Student: The target is a thioredoxin-like protein from Lachnospiraceae, with this sequence: MQVTLIVLFAHWCPKCNMMMPVVDEIEEVYKEQLEVVRIDIEKETEIAKDYSIQIVPTFVIMKQGNEVMRMAGIIGEEILKKRIETVIGK

The starting antibody Fv is: VH: EVQLLESGGGLVQPGGSLRLSCAASGFTIRRYNMNWVRQAPGKGLEWVSSISEFTDTTYYADSLKGRFTISRDNSKNTLYLQMNSLRAEDTAVYYCARLDFSRKSIWGQGTLVTVSS VL: QSVLTQPPSASGTPGQRVTISCTGTSSNILEDNPVSWYQQLPGTAPKLLIYGDSNRASGVPNRFSGSKSGTSASLAISGLRSEDFADYYCGTIDDSKDSTVFGGGTRLEIK

Predicted starting complex, target first:
Amino acid sequence: MQVTLIVLFAHWCPKCNMMMPVVDEIEEVYKEQLEVVRIDIEKETEIAKDYSIQIVPTFVIMKQGNEVMRMAGIIGEEILKKRIETVIGK
Amino acid sequence: EVQLLESGGGLVQPGGSLRLSCAASGFTIRRYNMNWVRQAPGKGLEWVSSISEFTDTTYYADSLKGRFTISRDNSKNTLYLQMNSLRAEDTAVYYCARLDFSRKSIWGQGTLVTVSS
Amino acid sequence: QSVLTQPPSASGTPGQRVTISCTGTSSNILEDNPVSWYQQLPGTAPKLLIYGDSNRASGVPNRFSGSKSGTSASLAISGLRSEDFADYYCGTIDDSKDSTVFGGGTRLEIK
């Protein structure tokens, strides 16, 4: 089963910068089970509209191309890992 | 305007092969989960296959027994379904679709595949 | 049989309200995953009515509504009109088989 974490961000966003080390850690820890896709909303404006992005960072968990969970802003590393593991099945 | 246009359907003999194409316009298919869904005459919708957003991970309905291959050419913004070892039960209208059940879907108008002697 | 069960048919008279059910054979399939509803007029491609359990697609009249509770999803159509004669399908993903699934479809007759 493909599980994808889509991280929608902007370069001007301090909260996005704070979360990228957490995203990097998650990508390493779950590299066999999770694909991580980072999307710059200023370069990908149509995706931002399609996902109805209101704030950044936004984290969208996709399962077989279907959005099943969404979180925004500063998210604790343990909370984010727990949410991801719920979708992966750990 | 967002559109999907299928082509490549037609009459084929049992055991034959056929490749369906789906040209996408108004969006970039690499960024979305793309699907083939078929409908046999008088029957319901049956999912056939999908290829994942941003990657080339593929999924297939168990009933296909490895006879079909989904792919896409991102430079042509086109989705494909290679169908081999065709059987009479594969006779259907084949739809190309961008599916996410949490969002708006995009469907093509379908292309008819008839497998008959 | 589909893992999503719909009644094969439903009927009503103009102005009435009908409800079409979509029930998972496992309690988890609908609980964890978003559900969409499609209308298929005779001879046409499926048209999206409802996505994300309850959101109406653009241009869909407010007399169409979707809901989901536990193991079941429902499409409600109020103020029935002759133009509502169609087949109706629910769709979602099936985690256990890494697949996409549709219900068997419901043929709505307007009498």

Tutor: Every structure and binding outcome here is a computed prediction, and none is a measurement.

Student: Is the first trial, H:Tyr59Ser, good or bad for binding?

Tutor: Neither, by prediction, so the starting design remains the parent, the best design so far. H: and L: mark the antibody's heavy and light chains, unprefixed residues are the target's, and each chain is numbered sequentially. In CDR-H2, the tyrosine rests against Gln2 and Gln64 and hydrogen-bonds to the Gln2 backbone. Serine hardly reaches either, which suggests those contacts are dispensable.

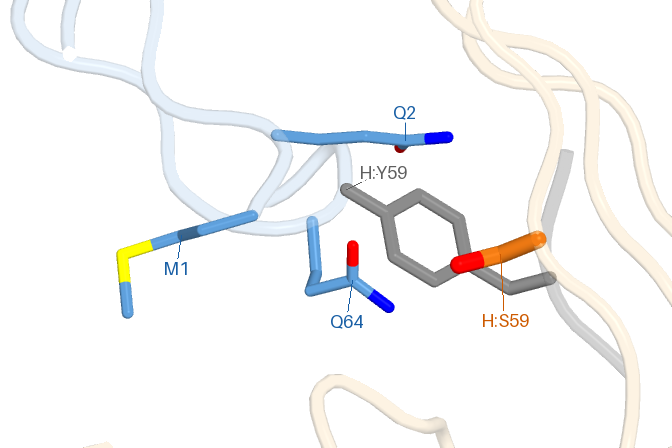
H:Tyr59Ser beside target Met1, Gln2 and Gln64, with the old side chain gray, the new one orange and the target's residues blue. Each close-up shows one of several predicted models, with close polar atoms joined by dashes; the text goes by what most predictions agree on, which may be fewer bonds.

Student: If the parent acquires H:Phe54Leu, which direction would binding move?

Tutor: Sharply downward, the prediction says. This CDR-H2 phenylalanine lies across Val37 and Ile39 on a target strand, whereas leucine keeps only Val37. Both side chains are hydrophobic, so the patch seems to need the ring's reach and broad face as well.

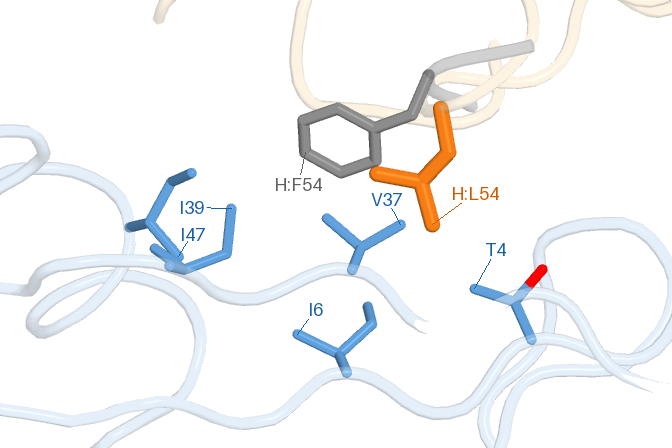
H:Phe54Leu among target Ile6, Val37, Ile39 and Ile47.

Student: Is H:Phe101Tyr harmful or helpful to the complex?

Tutor: It is predicted to be very harmful. The phenylalanine, in CDR-H3, hydrogen-bonds through its backbone to Asn66. With tyrosine, the antibody cannot be placed reliably on the target, so there are no new contacts to explain why one added hydroxyl costs so much.

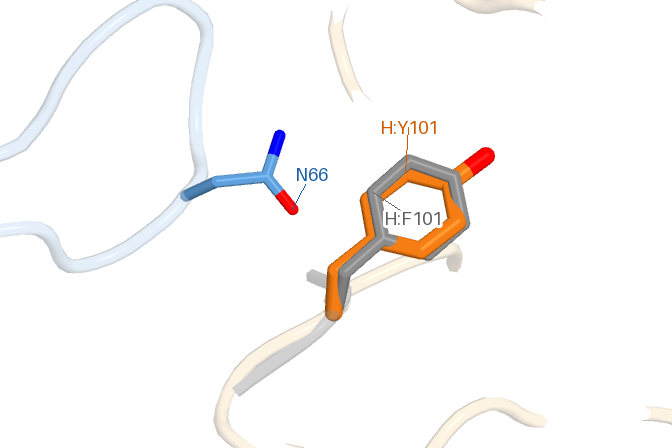
The site of H:Phe101Tyr, with target Asn66.

Student: How would binding shift if the antibody took on H:Asp100Ser?

Tutor: It is expected to weaken. This CDR-H3 aspartate sits against Asn66 and hydrogen-bonds to the Glu67 backbone. Serine bonds to Asn66 and the Gly65 backbone instead, and the antibody shifts. H:Arg30 gains a salt bridge to Glu44, but H:Arg103 loses its bridge to Glu67. The new contacts apparently fail to repay the old.

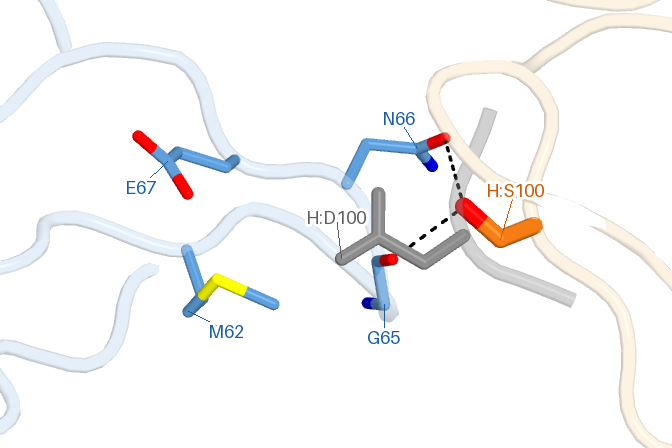
H:Asp100Ser with target Met62, Gly65, Asn66 and Glu67.

Student: Is the H:Asp100Ala variant a poorer binder than the parent?

Tutor: Yes, far poorer as modelled, and it finds no dependable binding pose. Alanine's side chain cannot make the hydrogen bonds of either aspartate or serine, which may be why it fares worse than both.

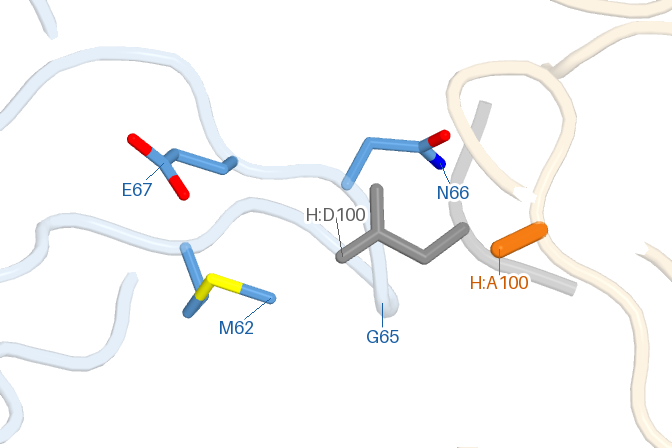
The site of H:Asp100Ala, near target Gly65, Asn66 and Glu67.

Student: Good or bad for binding: H:Arg31Lys?

Tutor: Good, by prediction, and this variant becomes the parent. In CDR-H1, lysine keeps arginine's salt bridge to Glu44 and its contact with Ile47. Next door, H:Tyr32 now touches Glu46 and Ile47, while L:Ile93 reaches Gln64. Perhaps the slimmer cation lets the loop settle against the target helix.

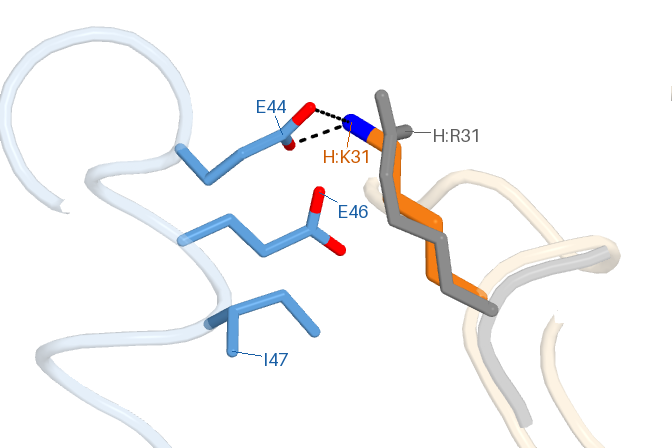
H:Arg31Lys facing target Glu44, Glu46 and Ile47.

Student: Suppose this parent acquires H:Ser52Glu. Which way would binding move?

Tutor: Upward, in the prediction, so the change is carried forward. The CDR-H2 serine hydrogen-bonds to Gln2. Glutamate lies against both Gln2 and Gln64 and bonds to the Gln64 backbone. Its longer reach plausibly outweighs the bonds to Gln2 lost here and at H:Thr55 and H:Thr57.

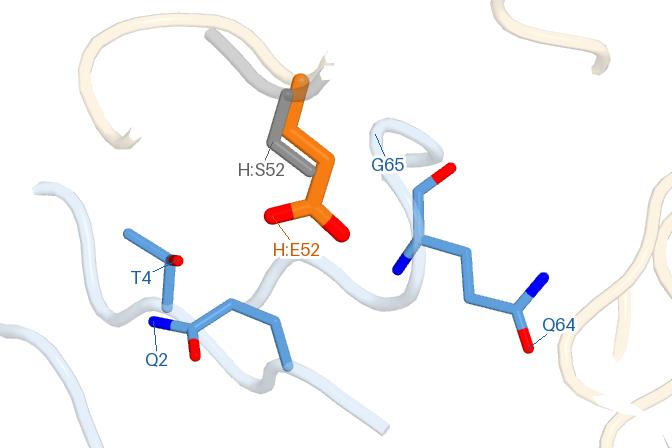
H:Ser52Glu with target Gln2, Thr4, Gln64 and Gly65.

Student: Does H:Asn33Leu harm or help the complex?

Tutor: It harms the modelled complex. Either residue at this CDR-H1 position touches Gly65, so the cost may lie nearby. H:Glu52 trades its backbone partner from Gln64 to Gly65, H:Asp100 loses its bond to Glu67, and H:Tyr32 leaves Ile47.

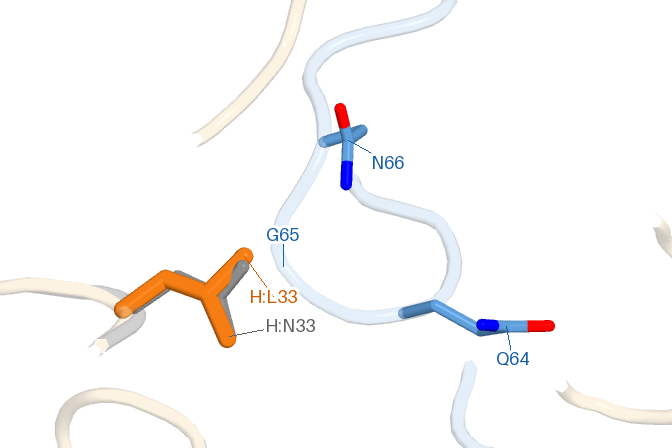
H:Asn33Leu beside target Gln64, Gly65 and Asn66.

Student: How would binding shift with H:Thr57Asn + H:Leu99Gly?

Tutor: No real shift is predicted, and the parent stays. In CDR-H2, threonine only brushes Gln2, while asparagine hydrogen-bonds to Glu35. In CDR-H3, glycine gives up leucine's faint contact with Gly65. H:Asn33 and H:Glu52 gain bonds to the Gly65 backbone, but those from H:Glu52 to Gln64 and H:Asp100 to Glu67 disappear. Gains and losses may cancel.

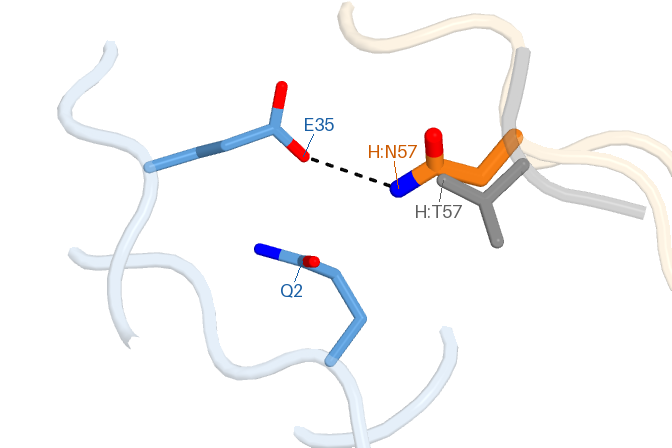
H:Thr57Asn with target Gln2 and Glu35.

Student: Is the L:Ile93Leu variant a poorer binder than the parent?

Tutor: No, it is computed to be equivalent, and it is not kept. Both isomers at this CDR-L3 position nestle against Lys63, Gln64 and Asn66, so that surface seems indifferent to where the side chain branches.

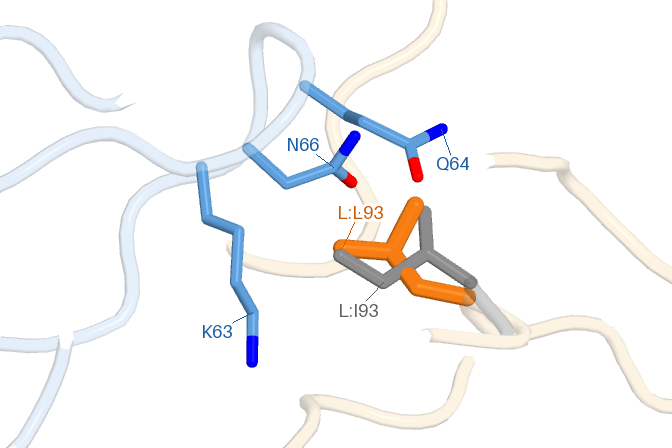
L:Ile93Leu against target Lys63, Gln64 and Asn66.

Student: Is H:Phe27Trp good or bad for binding?

Tutor: Neither, as predicted, so phenylalanine stays. Both rings merely graze Glu46 from CDR-H1. H:Thr28 gains a hydrogen bond to that glutamate as H:Tyr32 loses one. A larger ring at this edge appears to reshuffle contacts without adding much.

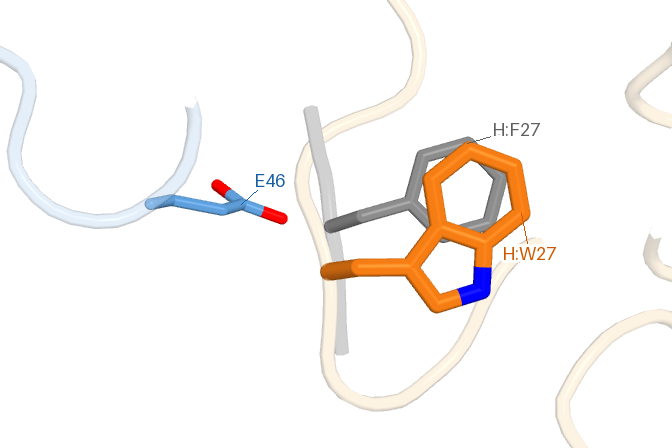
H:Phe27Trp near target Glu46.

Student: If the parent acquires H:Leu99Phe + L:Pro34Leu, where would binding go?

Tutor: Far downward, according to the prediction. Phenylalanine loses leucine's slight touch on Gly65. In CDR-L1, proline skims Asn66, Glu67 and Val68, and its replacement skims only Glu67. That glutamate loses both its backbone bond with H:Asp100 and its salt bridge with H:Arg103. Added bulk may displace CDR-H3, though neither change can be blamed alone.

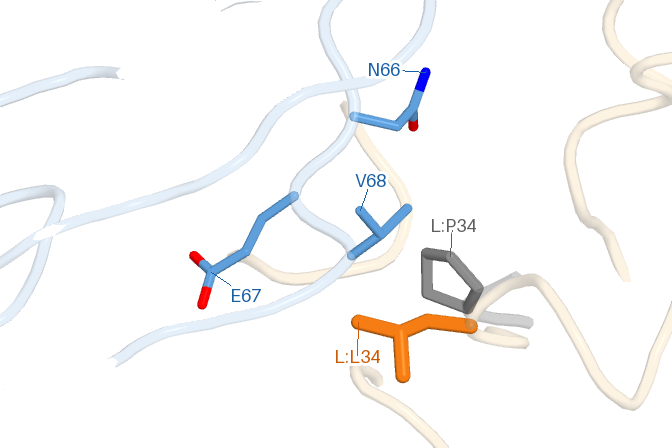
L:Pro34Leu with target Asn66, Glu67 and Val68.

Student: Is H:Phe101Ser harmful or helpful?

Tutor: Very harmful to predicted binding. In place of phenylalanine's backbone bond to Asn66, serine touches that residue and bonds to the Glu67 backbone, while H:Tyr32 loses Glu46 and Ile47. The local contacts hardly explain so large a drop. Since tyrosine also fares badly, an entirely nonpolar ring may be what supports this loop's shape.

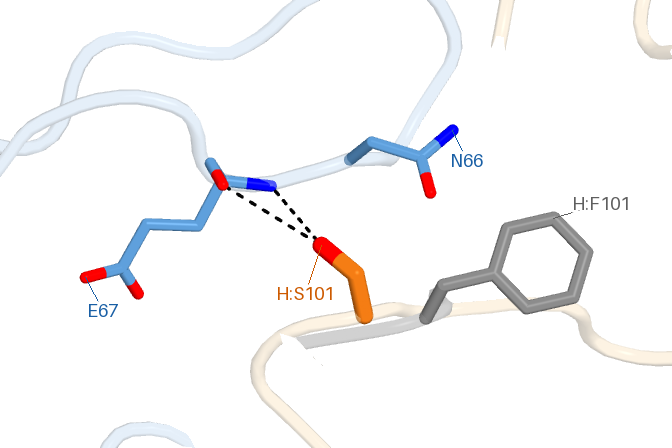
H:Phe101Ser beside target Asn66 and Glu67.

Student: How would binding respond to H:Lys31Tyr + H:Tyr32Phe?

Tutor: It is expected to strengthen, and the pair joins the parent. Lysine's salt bridge to Glu44 gives way to a hydrogen bond from H:Tyr31, which spreads over Glu44, Glu46, Ile47 and Asp50 and bonds through its backbone to Tyr51. H:Phe32 gives up the old hydrogen bonds to Glu46 and Asp50 and rests on Asp50 and Tyr51. Meanwhile, H:Thr28 bonds to Asp50 and H:Arg30 forms a salt bridge with Glu44. Broad aromatic coverage of the helix, with neighbors satisfying the acids, probably explains the gain, but the credit belongs to the pair.

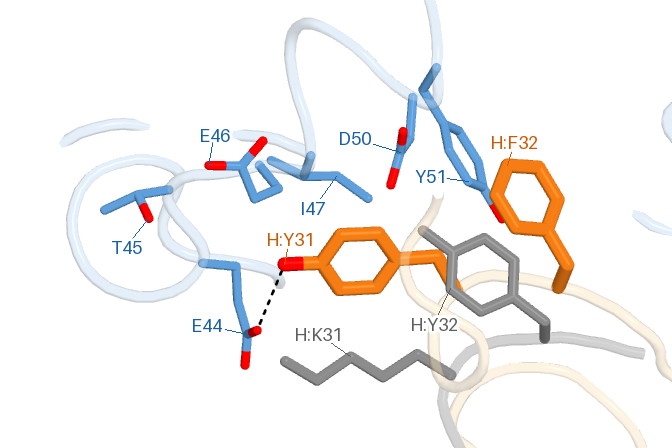
H:Lys31Tyr + H:Tyr32Phe along target Glu44, Glu46, Ile47, Asp50 and Tyr51.

Student: On this parent, does H:Asn33Leu give a poorer binder?

Tutor: No, an equivalent one by prediction, so asparagine stays. Leucine keeps the Gly65 contact and adds Gln64, while L:Ser99 loses its backbone bond to Gln64. This time H:Asp100 holds on to Glu67, which may help explain why the same change is harmful in one background and tolerated in another.

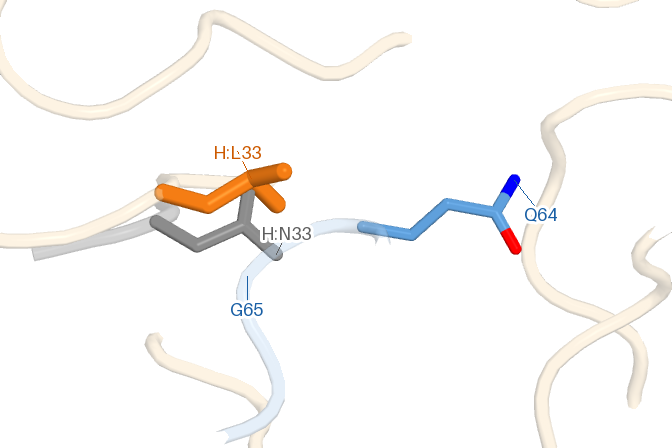
H:Asn33Leu with target Gln64 and Gly65.

Student: Good or bad for binding: H:Asp100Asn + L:Ser99Arg?

Tutor: Bad, as computed. Asparagine still touches Asn66 but lacks aspartate's bond to the Glu67 backbone. In CDR-L3, arginine keeps serine's backbone bond to Gln64. The earlier replacements of H:Asp100 make the lost carboxylate the likelier cause, although this trial does not isolate it.

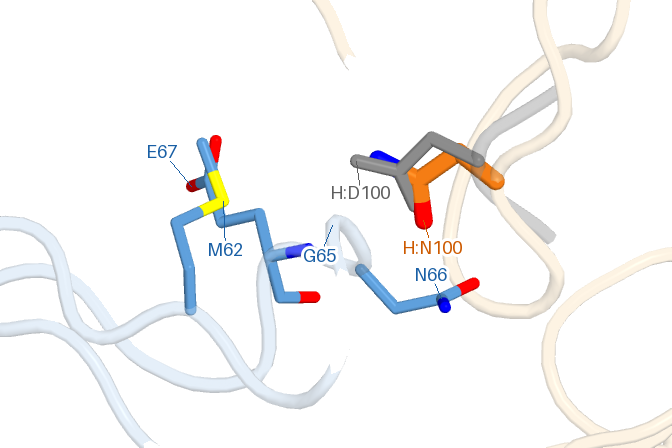
H:Asp100Asn among target Met62, Gly65, Asn66 and Glu67.

Student: With L:Ile93Leu + L:Lys97Ala, which direction would binding move?

Tutor: Probably nowhere; the prediction is flat and the parent stays. Leucine again matches isoleucine's contacts with Lys63, Gln64 and Asn66. Further along CDR-L3, neither lysine nor alanine steadily touches the target, so there seems little to lose.

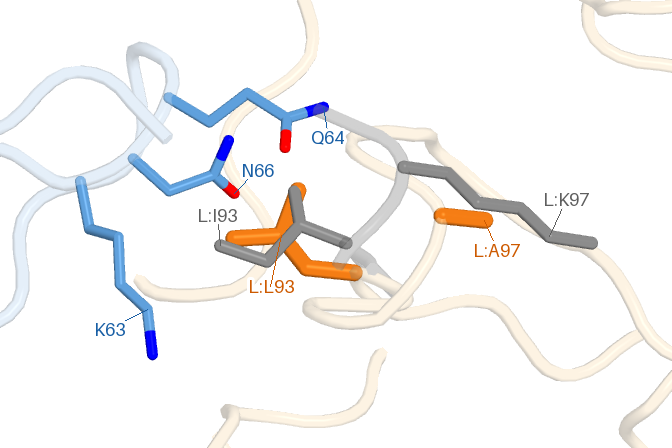
L:Ile93Leu + L:Lys97Ala with target Lys63, Gln64 and Asn66.

Student: Is H:Asn33Leu + L:Ile93Leu harmful or helpful to the complex?

Tutor: Neither; it is modelled as roughly neutral and is not carried forward. H:Leu33 adds Gln64 to the Gly65 contact, L:Leu93 keeps isoleucine's partners, and L:Ser99 loses its bond to Gln64. The pair behaves much like H:Asn33Leu alone on this parent.

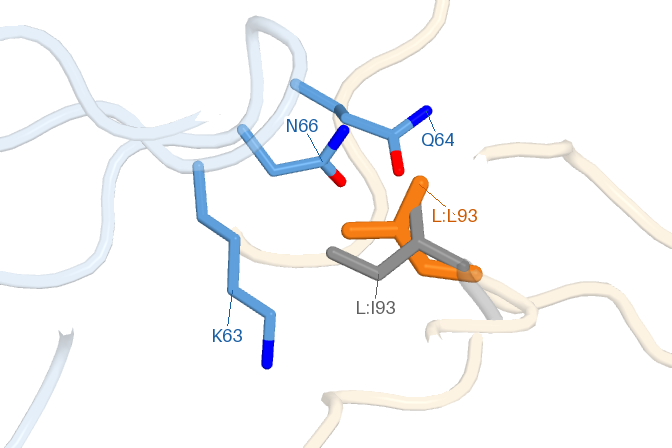
L:Ile93Leu beside target Lys63, Gln64 and Asn66.

Student: Which design comes out best overall?

Tutor: The one with H:Arg31Tyr + H:Tyr32Phe + H:Ser52Glu relative to the start. It is predicted to bind far better than the starting design, with a confidently modelled interface. Its sequence is: VH: EVQLLESGGGLVQPGGSLRLSCAASGFTIRYFNMNWVRQAPGKGLEWVSSIEEFTDTTYYADSLKGRFTISRDNSKNTLYLQMNSLRAEDTAVYYCARLDFSRKSIWGQGTLVTVSS VL: QSVLTQPPSASGTPGQRVTISCTGTSSNILEDNPVSWYQQLPGTAPKLLIYGDSNRASGVPNRFSGSKSGTSASLAISGLRSEDFADYYCGTIDDSKDSTVFGGGTRLEIK

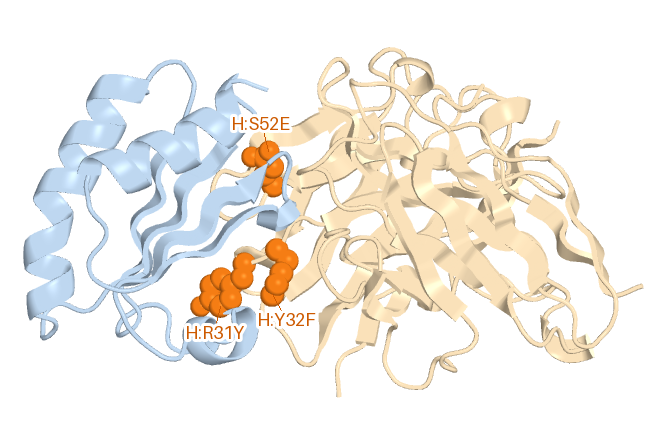
The whole final complex, with the target pale blue, the antibody pale orange and the side chains that differ from the start as orange spheres.

Student: So what does this target want from a binder?

Tutor: The predictions favor aromatic residues, H:Tyr31 and H:Phe32, over the stretch from Glu44 to Tyr51, with H:Thr28 and H:Arg30 as polar partners for its acids. They favor the broad ring of H:Phe54 on Ile6, Val37 and Ile39. They also prefer H:Glu52 to serine, although its bond to Gln64 does not persist in the final design.

Along Lys63 to Glu67, they favor the carboxylate of H:Asp100 and the unmodified ring of H:Phe101, flanked by salt bridges from H:Arg103 to Glu67 and L:Asp95 to Lys63. Leucine serves as well as L:Ile93, and H:Phe27 and H:Tyr59 each tolerate the replacement tried. The predictions argue against shrinking H:Phe54 to leucine, replacing H:Asp100 or H:Phe101, and enlarging H:Leu99 and L:Pro34 together.